Sequence variants of a minibinder against ribosome-binding factor A

The starting design was a helical minibinder of 66 residues, modelled against ribosome-binding factor A from Leuconostoc citreum. Its first helix lay along a helix near the target's C terminus, and its third helix reached from there across the neighbouring strands and loops. All structures and binding outcomes described here were computed, and none was measured.

Target sequence: MANPQRAGRLAQEVQRDVTDLLLKRINDPRVQDVTVTSVELSGDLQIATIYYSILSDLASDGQKAQAGLEAASGLIRKELGARLTVYKTPELKFVRDQSVQYGNHIEDLIRKLHADN

Starting binder sequence: DAALRRLERLYDELASTMREGGLFEVAARPEREDDPERIMLAEEGAHLLRVMALHMRRIRARAALQ

Folding the sequences together gives this model.
């Protein structure tokens, strides 16, 4: 099982590189508003789980983002392999970070914090 | 951009509210807090601030490419 510090550094590098790739290299309109929020690597560094967020509350926009990321996954992995200094580029999984939905959740938390004073 | 301005306003309001409640200190040292709800709120607020900052960074970066 890999050293946690090495896994953490690789996860940060993957996050930076995928963020840049989604901004500059992937032209699919379904992924243009996707923000990578974190990356977790499996213990053997074979799988990178890429957590992402979108600002829309619409379920159809979430489905489009997921489909676009999956369609682009091969290209993203190929370009990532050219940037990383690892023997084998991890396989990519895309998981939506549902803990934050634009507007409603943020405003609810602010309200709770004000009420809890 | 209207979306960016809204995110900036929400970020500032959440950060200010967390500061007033001392929740940044709770998030930094949760072992010193004995109220589990305050720990949960501090950690959730810190996460939301980070996610909003990442969205704002993305929006600004995309605008710079145009």
């Amino acid at each position: 099982m890999a050293n946690p510090q090495r896994a953490g550094r690789l996860a940060q590098e993957v996050q930076r590189d995928v963020t840049d790739l989604l901004l500059k290299r992937i032209n699919d309109p379904r992924v243009q508003d996707v923000t990578v929020t974190s990356v977790e690597l499996s213990g053997d560094l074979q799988i990178a789980t890429i957590y992402y967020s979108i600002l829309s509350d619409l379920a159809s926009d979430g489905q489009k983002a997921q489909a676009g990321l999956e369609a682009a996954s091969g290209l993203i992995r190929k370009e990532l392999g050219a940037r990383l200094t690892v023997y084998k580029t991890p396989e990519l999984k895309f998981v939506r970070d549902q803990s934050v939905q634009y507007g409603n959740h943020i405003e609810d938390l602010i309200r709770k914090l004000h009420a809890d004073n | 951009d209207a979306a960016l301005r809204r995110l900036e306003r929400l970020y500032d309001e959440l950060a200010s509210t967390m500061r007033e409640g001392g929740l940044f200190e709770v998030a930094a040292r949760p072992e010193r807090e004995d109220d589990p709800e305050r720990i949960m709120l501090a950690e959730e607020g810190a996460h939301l601030l980070r996610v909003m900052a990442l969205h704002m960074r993305r929006i600004r970066a995309r605008a710079a490419l145009q």

On the binder's first helix, R6 formed a salt bridge with target E107, while L10 and L14 lay against a nonpolar patch made by target I106, L109 and I110. On the third helix, H47 hydrogen-bonded to target D97 and S99, L48 sat near target V100, and V51 and L54 rested on target T37. Binder H55 lay against target T35, S53, I54 and L55, and binder R62 paired with target D33. Each candidate was made from the best design so far and compared with it.

The first candidate combined L to I at position 10 with R to W at position 58, and predicted binding dropped sharply. Binder L10 had rested on target I106, while R58 had only grazed the surface around target L22 and V34. The variant could not be placed reliably, so its contacts offered no explanation.

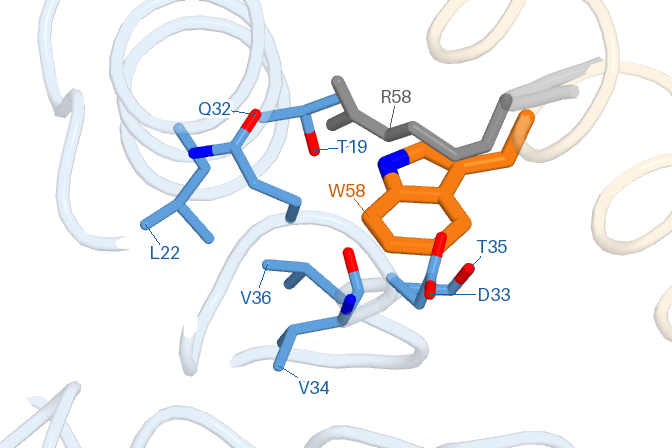
R to W at position 58, laid onto the earlier design's pose near target L22, D33 and T35, with the old side chain gray, the new one orange and target residues blue. Throughout, dashed lines are the polar contacts of just the one model drawn; the discussion ignores those that don't recur across predictions.

Changing G to W at position 45 and V to F at position 51 pointed to a large loss of predicted affinity. Binder G45 had just reached target L109, and V51 had lain against target T37. No dependable pose emerged. The aromatic rings may have been too bulky for these sites, although neither was tested alone.

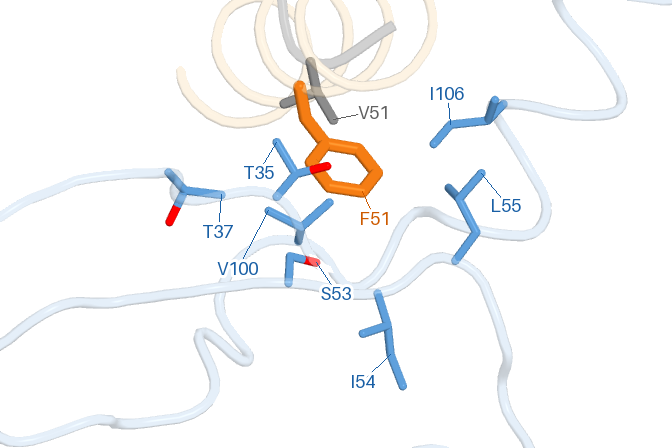
V to F at position 51, with target T37, S53 and V100.

Carrying V to S at position 51 and R to H at position 58, the binder formed a weaker modelled interaction than the starting design. S51 exchanged the contact with target T37 for one with V100 and a backbone hydrogen bond to Y102. H58 met target L23 and the Q32 backbone, while binder H55 lost its packing against target S53. The new contacts apparently did not make up for the old.

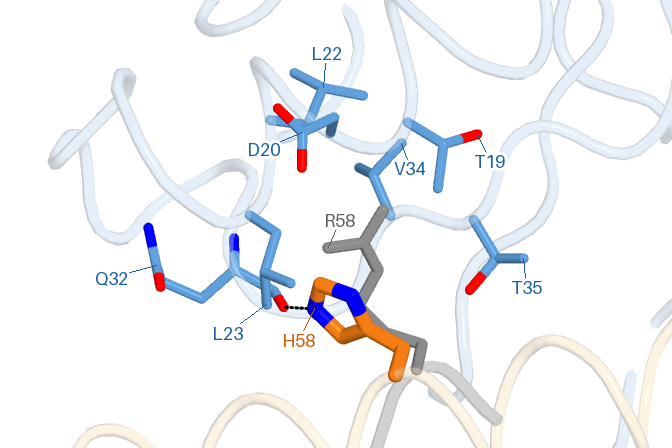
R to H at position 58, with target L22, L23 and Q32.

With A to I at position 3 and H to S at position 55, computed binding fell steeply. Binder A3 had made no lasting contact, whereas H55 had hydrogen-bonded to target T35 and S53. Serine is probably too short to replace that ring, but the pose was uncertain and the effects of the edits could not be separated.

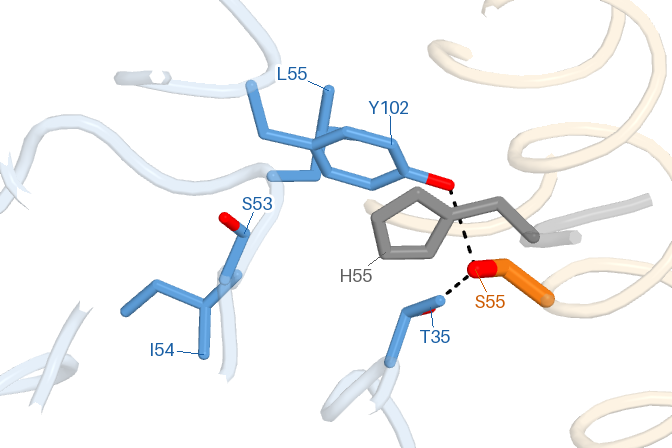
H to S at position 55, with target T35, S53, I54 and L55.

The pairing of R to H at position 6 with L to F at position 10 signalled a loss of predicted affinity. Binder R6 had engaged target Y102 and E107, and L10 had touched target I106, but neither replacement kept a stable contact. The binder shifted, and its L7 and E13 also lost their packing against the target.

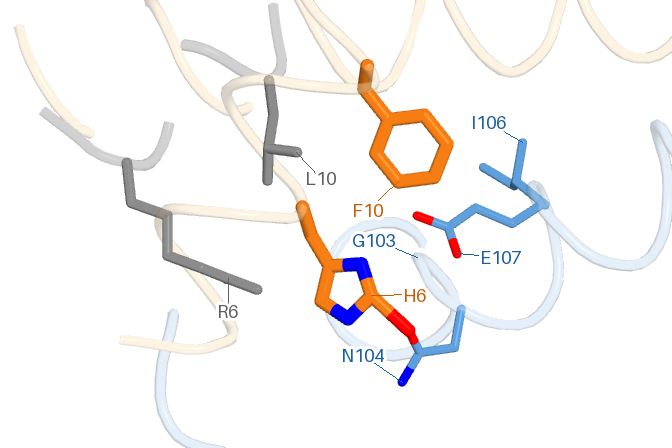
R to H at position 6 and L to F at position 10, with the old binder laid onto the new pose near target I106 and E107.

Bearing E to R at position 13 and L to G at position 23, the binder was predicted to interact more strongly than the starting design. R13 kept the contact with target I110 and added a salt bridge to E107, plausibly because a positive charge suits that acidic neighbour. G23 gave up target L113, which binder M18 now met. Neither edit could be credited alone, and both were carried forward.

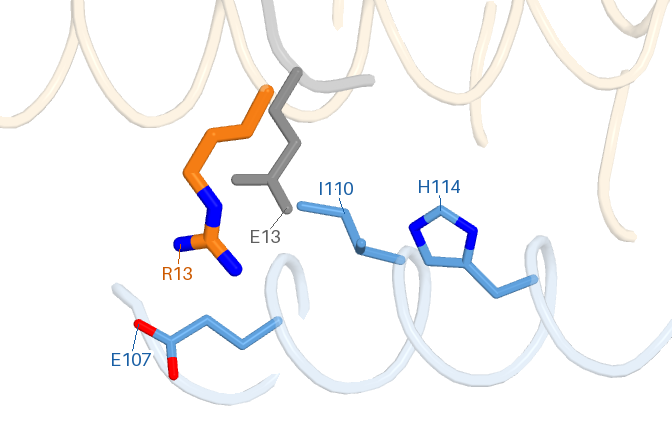
E to R at position 13, with target E107, I110 and H114.

When M was changed to L at position 18, modelled binding held about steady. Both side chains rested on target L113, suggesting that either nonpolar residue could serve there. A hydrogen bond from binder R50 to the backbone of target T37 disappeared without evident cost. The best design so far kept M18.

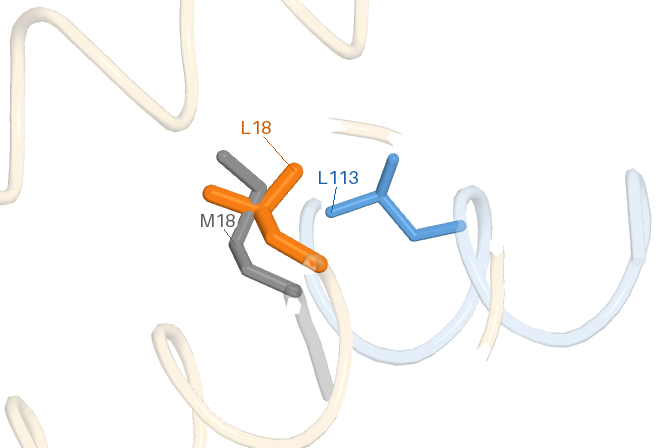
M to L at position 18, with target L113.

For H to K at position 47 together with L to K at position 48, the prediction was a loss of affinity. K47 formed a salt bridge with target D97 and still bonded to S99. K48 retained target L109 but lost V100 and H105, and binder E44 lost its bond to H105. A charge in the largely nonpolar site at position 48 may have been costly, though this was not isolated.

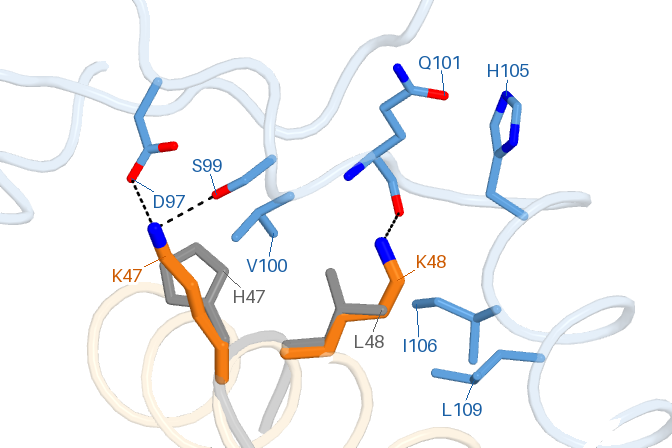
H to K at position 47 and L to K at position 48, with target D97, S99, V100 and L109.

Carrying L to R at position 10, the binder formed a stronger computed interaction than the best design so far. Leucine had lain against target I106, whereas arginine hydrogen-bonded to the V100 backbone and formed a salt bridge with E107. Its length and charge probably suited these polar partners. Nearby, binder L14 moved onto target E107, and binder T17 and M18 onto target I110. The edit was carried forward.

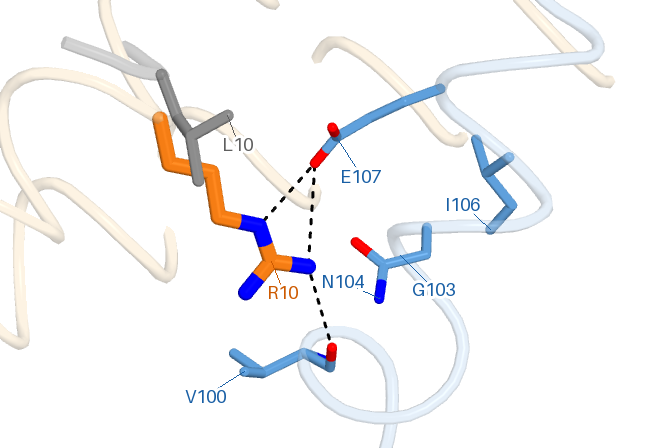
L to R at position 10, with target V100, I106 and E107.

A candidate with T to M at position 17 and L to F at position 54 showed a large drop in predicted binding. Binder T17 had contacted target I110 and R111, but M17 only brushed H114. F54 lost the contact that leucine had made with target T37. Both larger side chains seemed to fit less well, and their shares of the loss were unresolved.

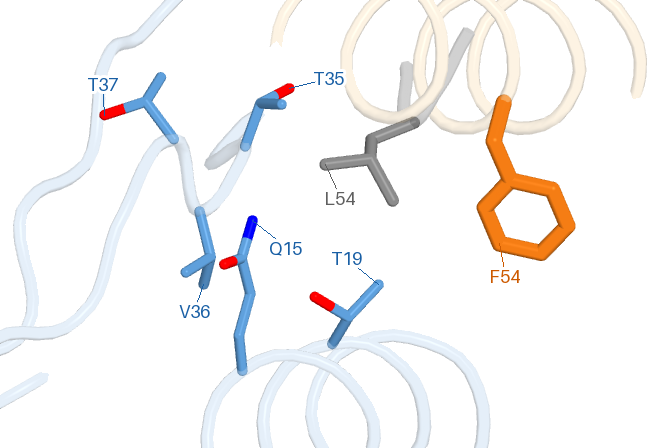
L to F at position 54, with target Q15, T19 and T37.

Changing H to R at position 47 and R to P at position 58 indicated a severe loss of modelled affinity. R47 engaged target D97 and S99. P58, however, lost arginine's salt bridge to target D33 and hydrogen bond to T35, and binder R62 released the backbone of target Q32. Proline may also have distorted the helix, although the edit at position 47 could have contributed to the loss.

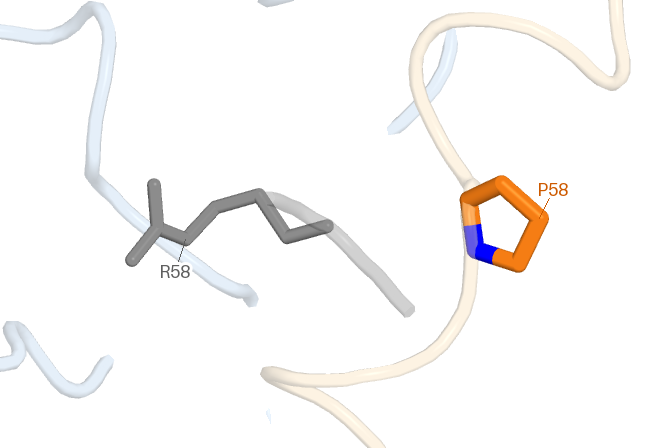
R to P at position 58, with the old binder laid onto the new pose and no target residue near enough to be drawn.

With H to S at position 47 alone, the predicted interaction was far weaker than that of the best design so far. Histidine had hydrogen-bonded to target D97, while serine held no lasting contact, presumably for lack of reach. Binder L48 also lost its packing against target S99, as did binder R58 against target D33.

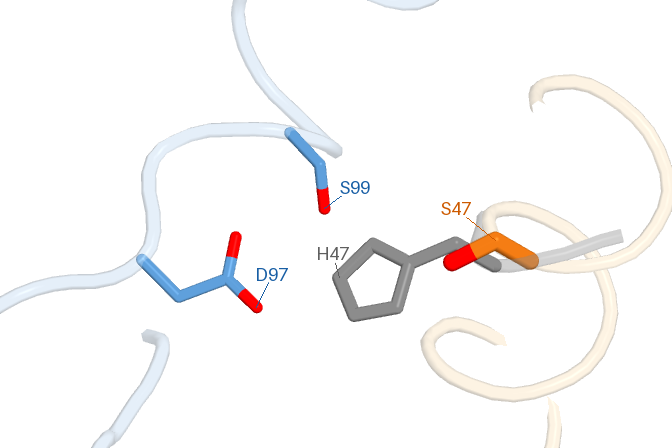
H to S at position 47, with target D97 and S99.

When L was changed to I at position 48, computed binding rose. Isoleucine kept the contacts with target S99 and G103 and exchanged V100 for I106. It is as nonpolar as leucine but branches closer to the backbone, a shape that may fit this helix face better. Binder R13 and T17 also gained hydrogen bonds to target N104 and R111, respectively. The edit was carried forward.

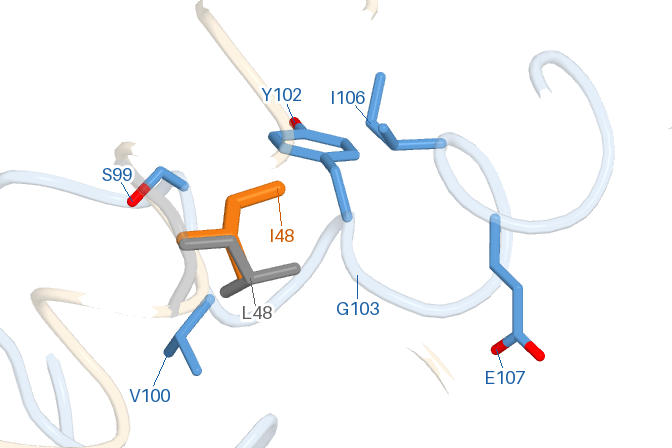
L to I at position 48, with target S99, V100, G103 and I106.

The edit of H to M at position 55 pointed to lower predicted affinity. Methionine preserved the packing against target T35, S53, I54 and L55 and added V100, but lost the hydrogen bonds to T35 and S53. Binder R58 also left target D33 and T35 for L22 and L23. Filling this site without polar partners for its hydroxyl groups appeared insufficient.

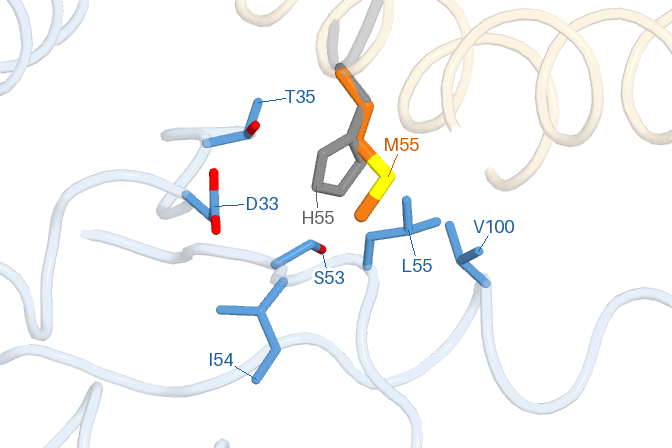
H to M at position 55, with target T35, S53, L55 and V100.

Bearing L to Y at position 54 and H to N at position 55, the binder formed a far weaker modelled interaction than the best design so far. Binder L54 had rested on target T37, and H55 had bonded to target T35 and S53. Asparagine may lack histidine's reach and tyrosine may be too large, but no trustworthy pose was available to check either idea.

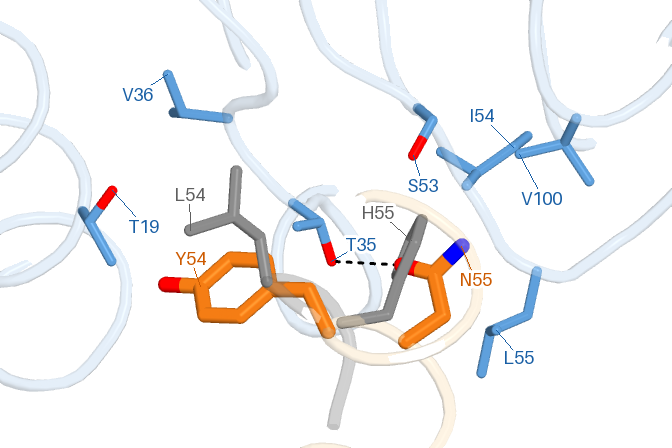
L to Y at position 54 and H to N at position 55, with target T19, T35 and S53.

With R to P at position 13, predicted binding fell. Arginine's salt bridge to target E107 and hydrogen bond to N104 gave way to a glancing contact with I110. The pose shifted, and binder L14 and T17 came away from target E107. Both the missing charge and proline's tendency to disrupt helices were plausible causes.

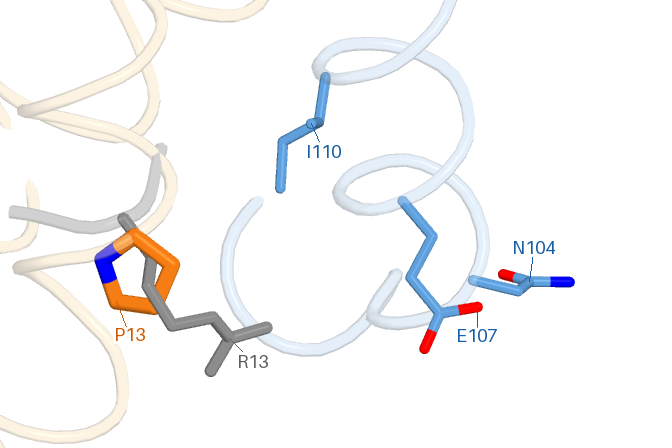
R to P at position 13, with target N104, E107 and I110.

For L to M at position 7 combined with R to V at position 13, affinity was expected to decline. M7 lay against target L55 as leucine had, but V13 lost target N104 and E107 and scarcely reached I110. This resembled the proline result and suggested that arginine's polar contacts mattered, although an effect of M7 could not be excluded.

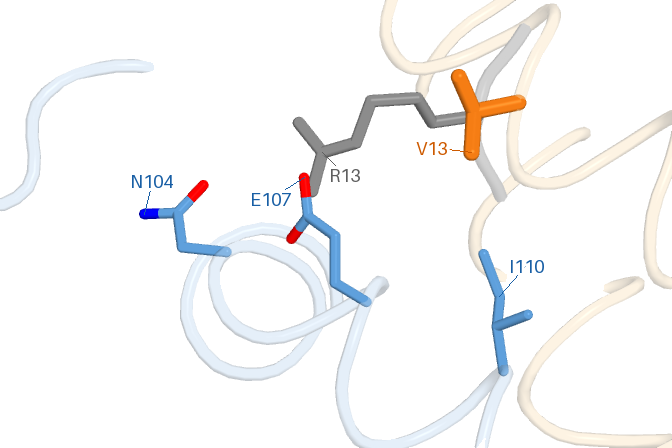
R to V at position 13, with target N104, E107 and I110.

Carrying H to K at position 47 and H to W at position 55, the binder was computed to interact far more weakly than the best design so far. Binder H47 had bonded to target D97, and H55 to target T35 and S53. Tryptophan may have crowded the latter site, but the variant's placement was too uncertain to assign a cause.

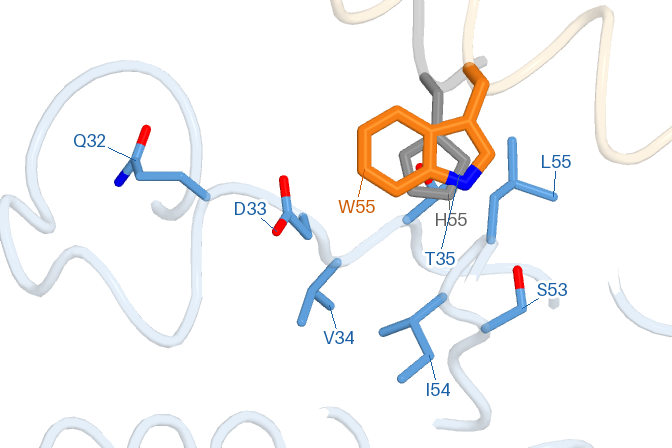
H to W at position 55, with target D33, T35, S53 and L55.

The best design overall carried L to R at position 10, E to R at position 13, L to G at position 23 and L to I at position 48. It ranked far above the starting design in predicted binding, and its interface was modelled with confidence.

Final binder sequence: DAALRRLERRYDRLASTMREGGGFEVAARPEREDDPERIMLAEEGAHILRVMALHMRRIRARAALQ

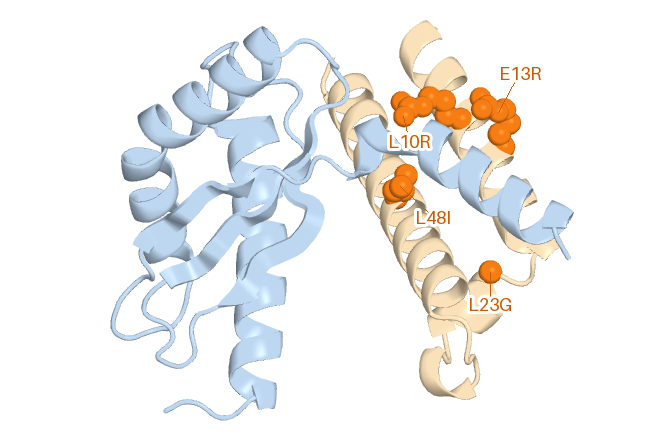
The whole final complex, with the target pale blue, the binder pale orange and the side chains that differ from the start shown as orange spheres.

Along the target's C-terminal helix, the predictions favored long, positively charged side chains at binder positions 10 and 13. In the final model, R10 bonded to the backbone of target V100, and R13 engaged target N104 and E107. Position 48 did best with a branched nonpolar residue, isoleucine ahead of leucine, against target S99, G103 and I106. Position 18 accepted methionine or leucine when tested.

On the strands and loops, the predictions favored histidine at binder position 47, reaching target D97, and at position 55, where it combined packing with hydrogen bonds to target T35 and S53. Evidence from paired edits also supported keeping binder V51 and L54 against target T37, binder R58 beside target D33, and the small binder T17 against target I110. The changes to avoid were serine at position 47, replacement of histidine at position 55 and proline within the contacting helices. Less certainly, because they were never tested alone, the predictions also disfavored lysine at position 48 and bulky aromatic residues along the third helix.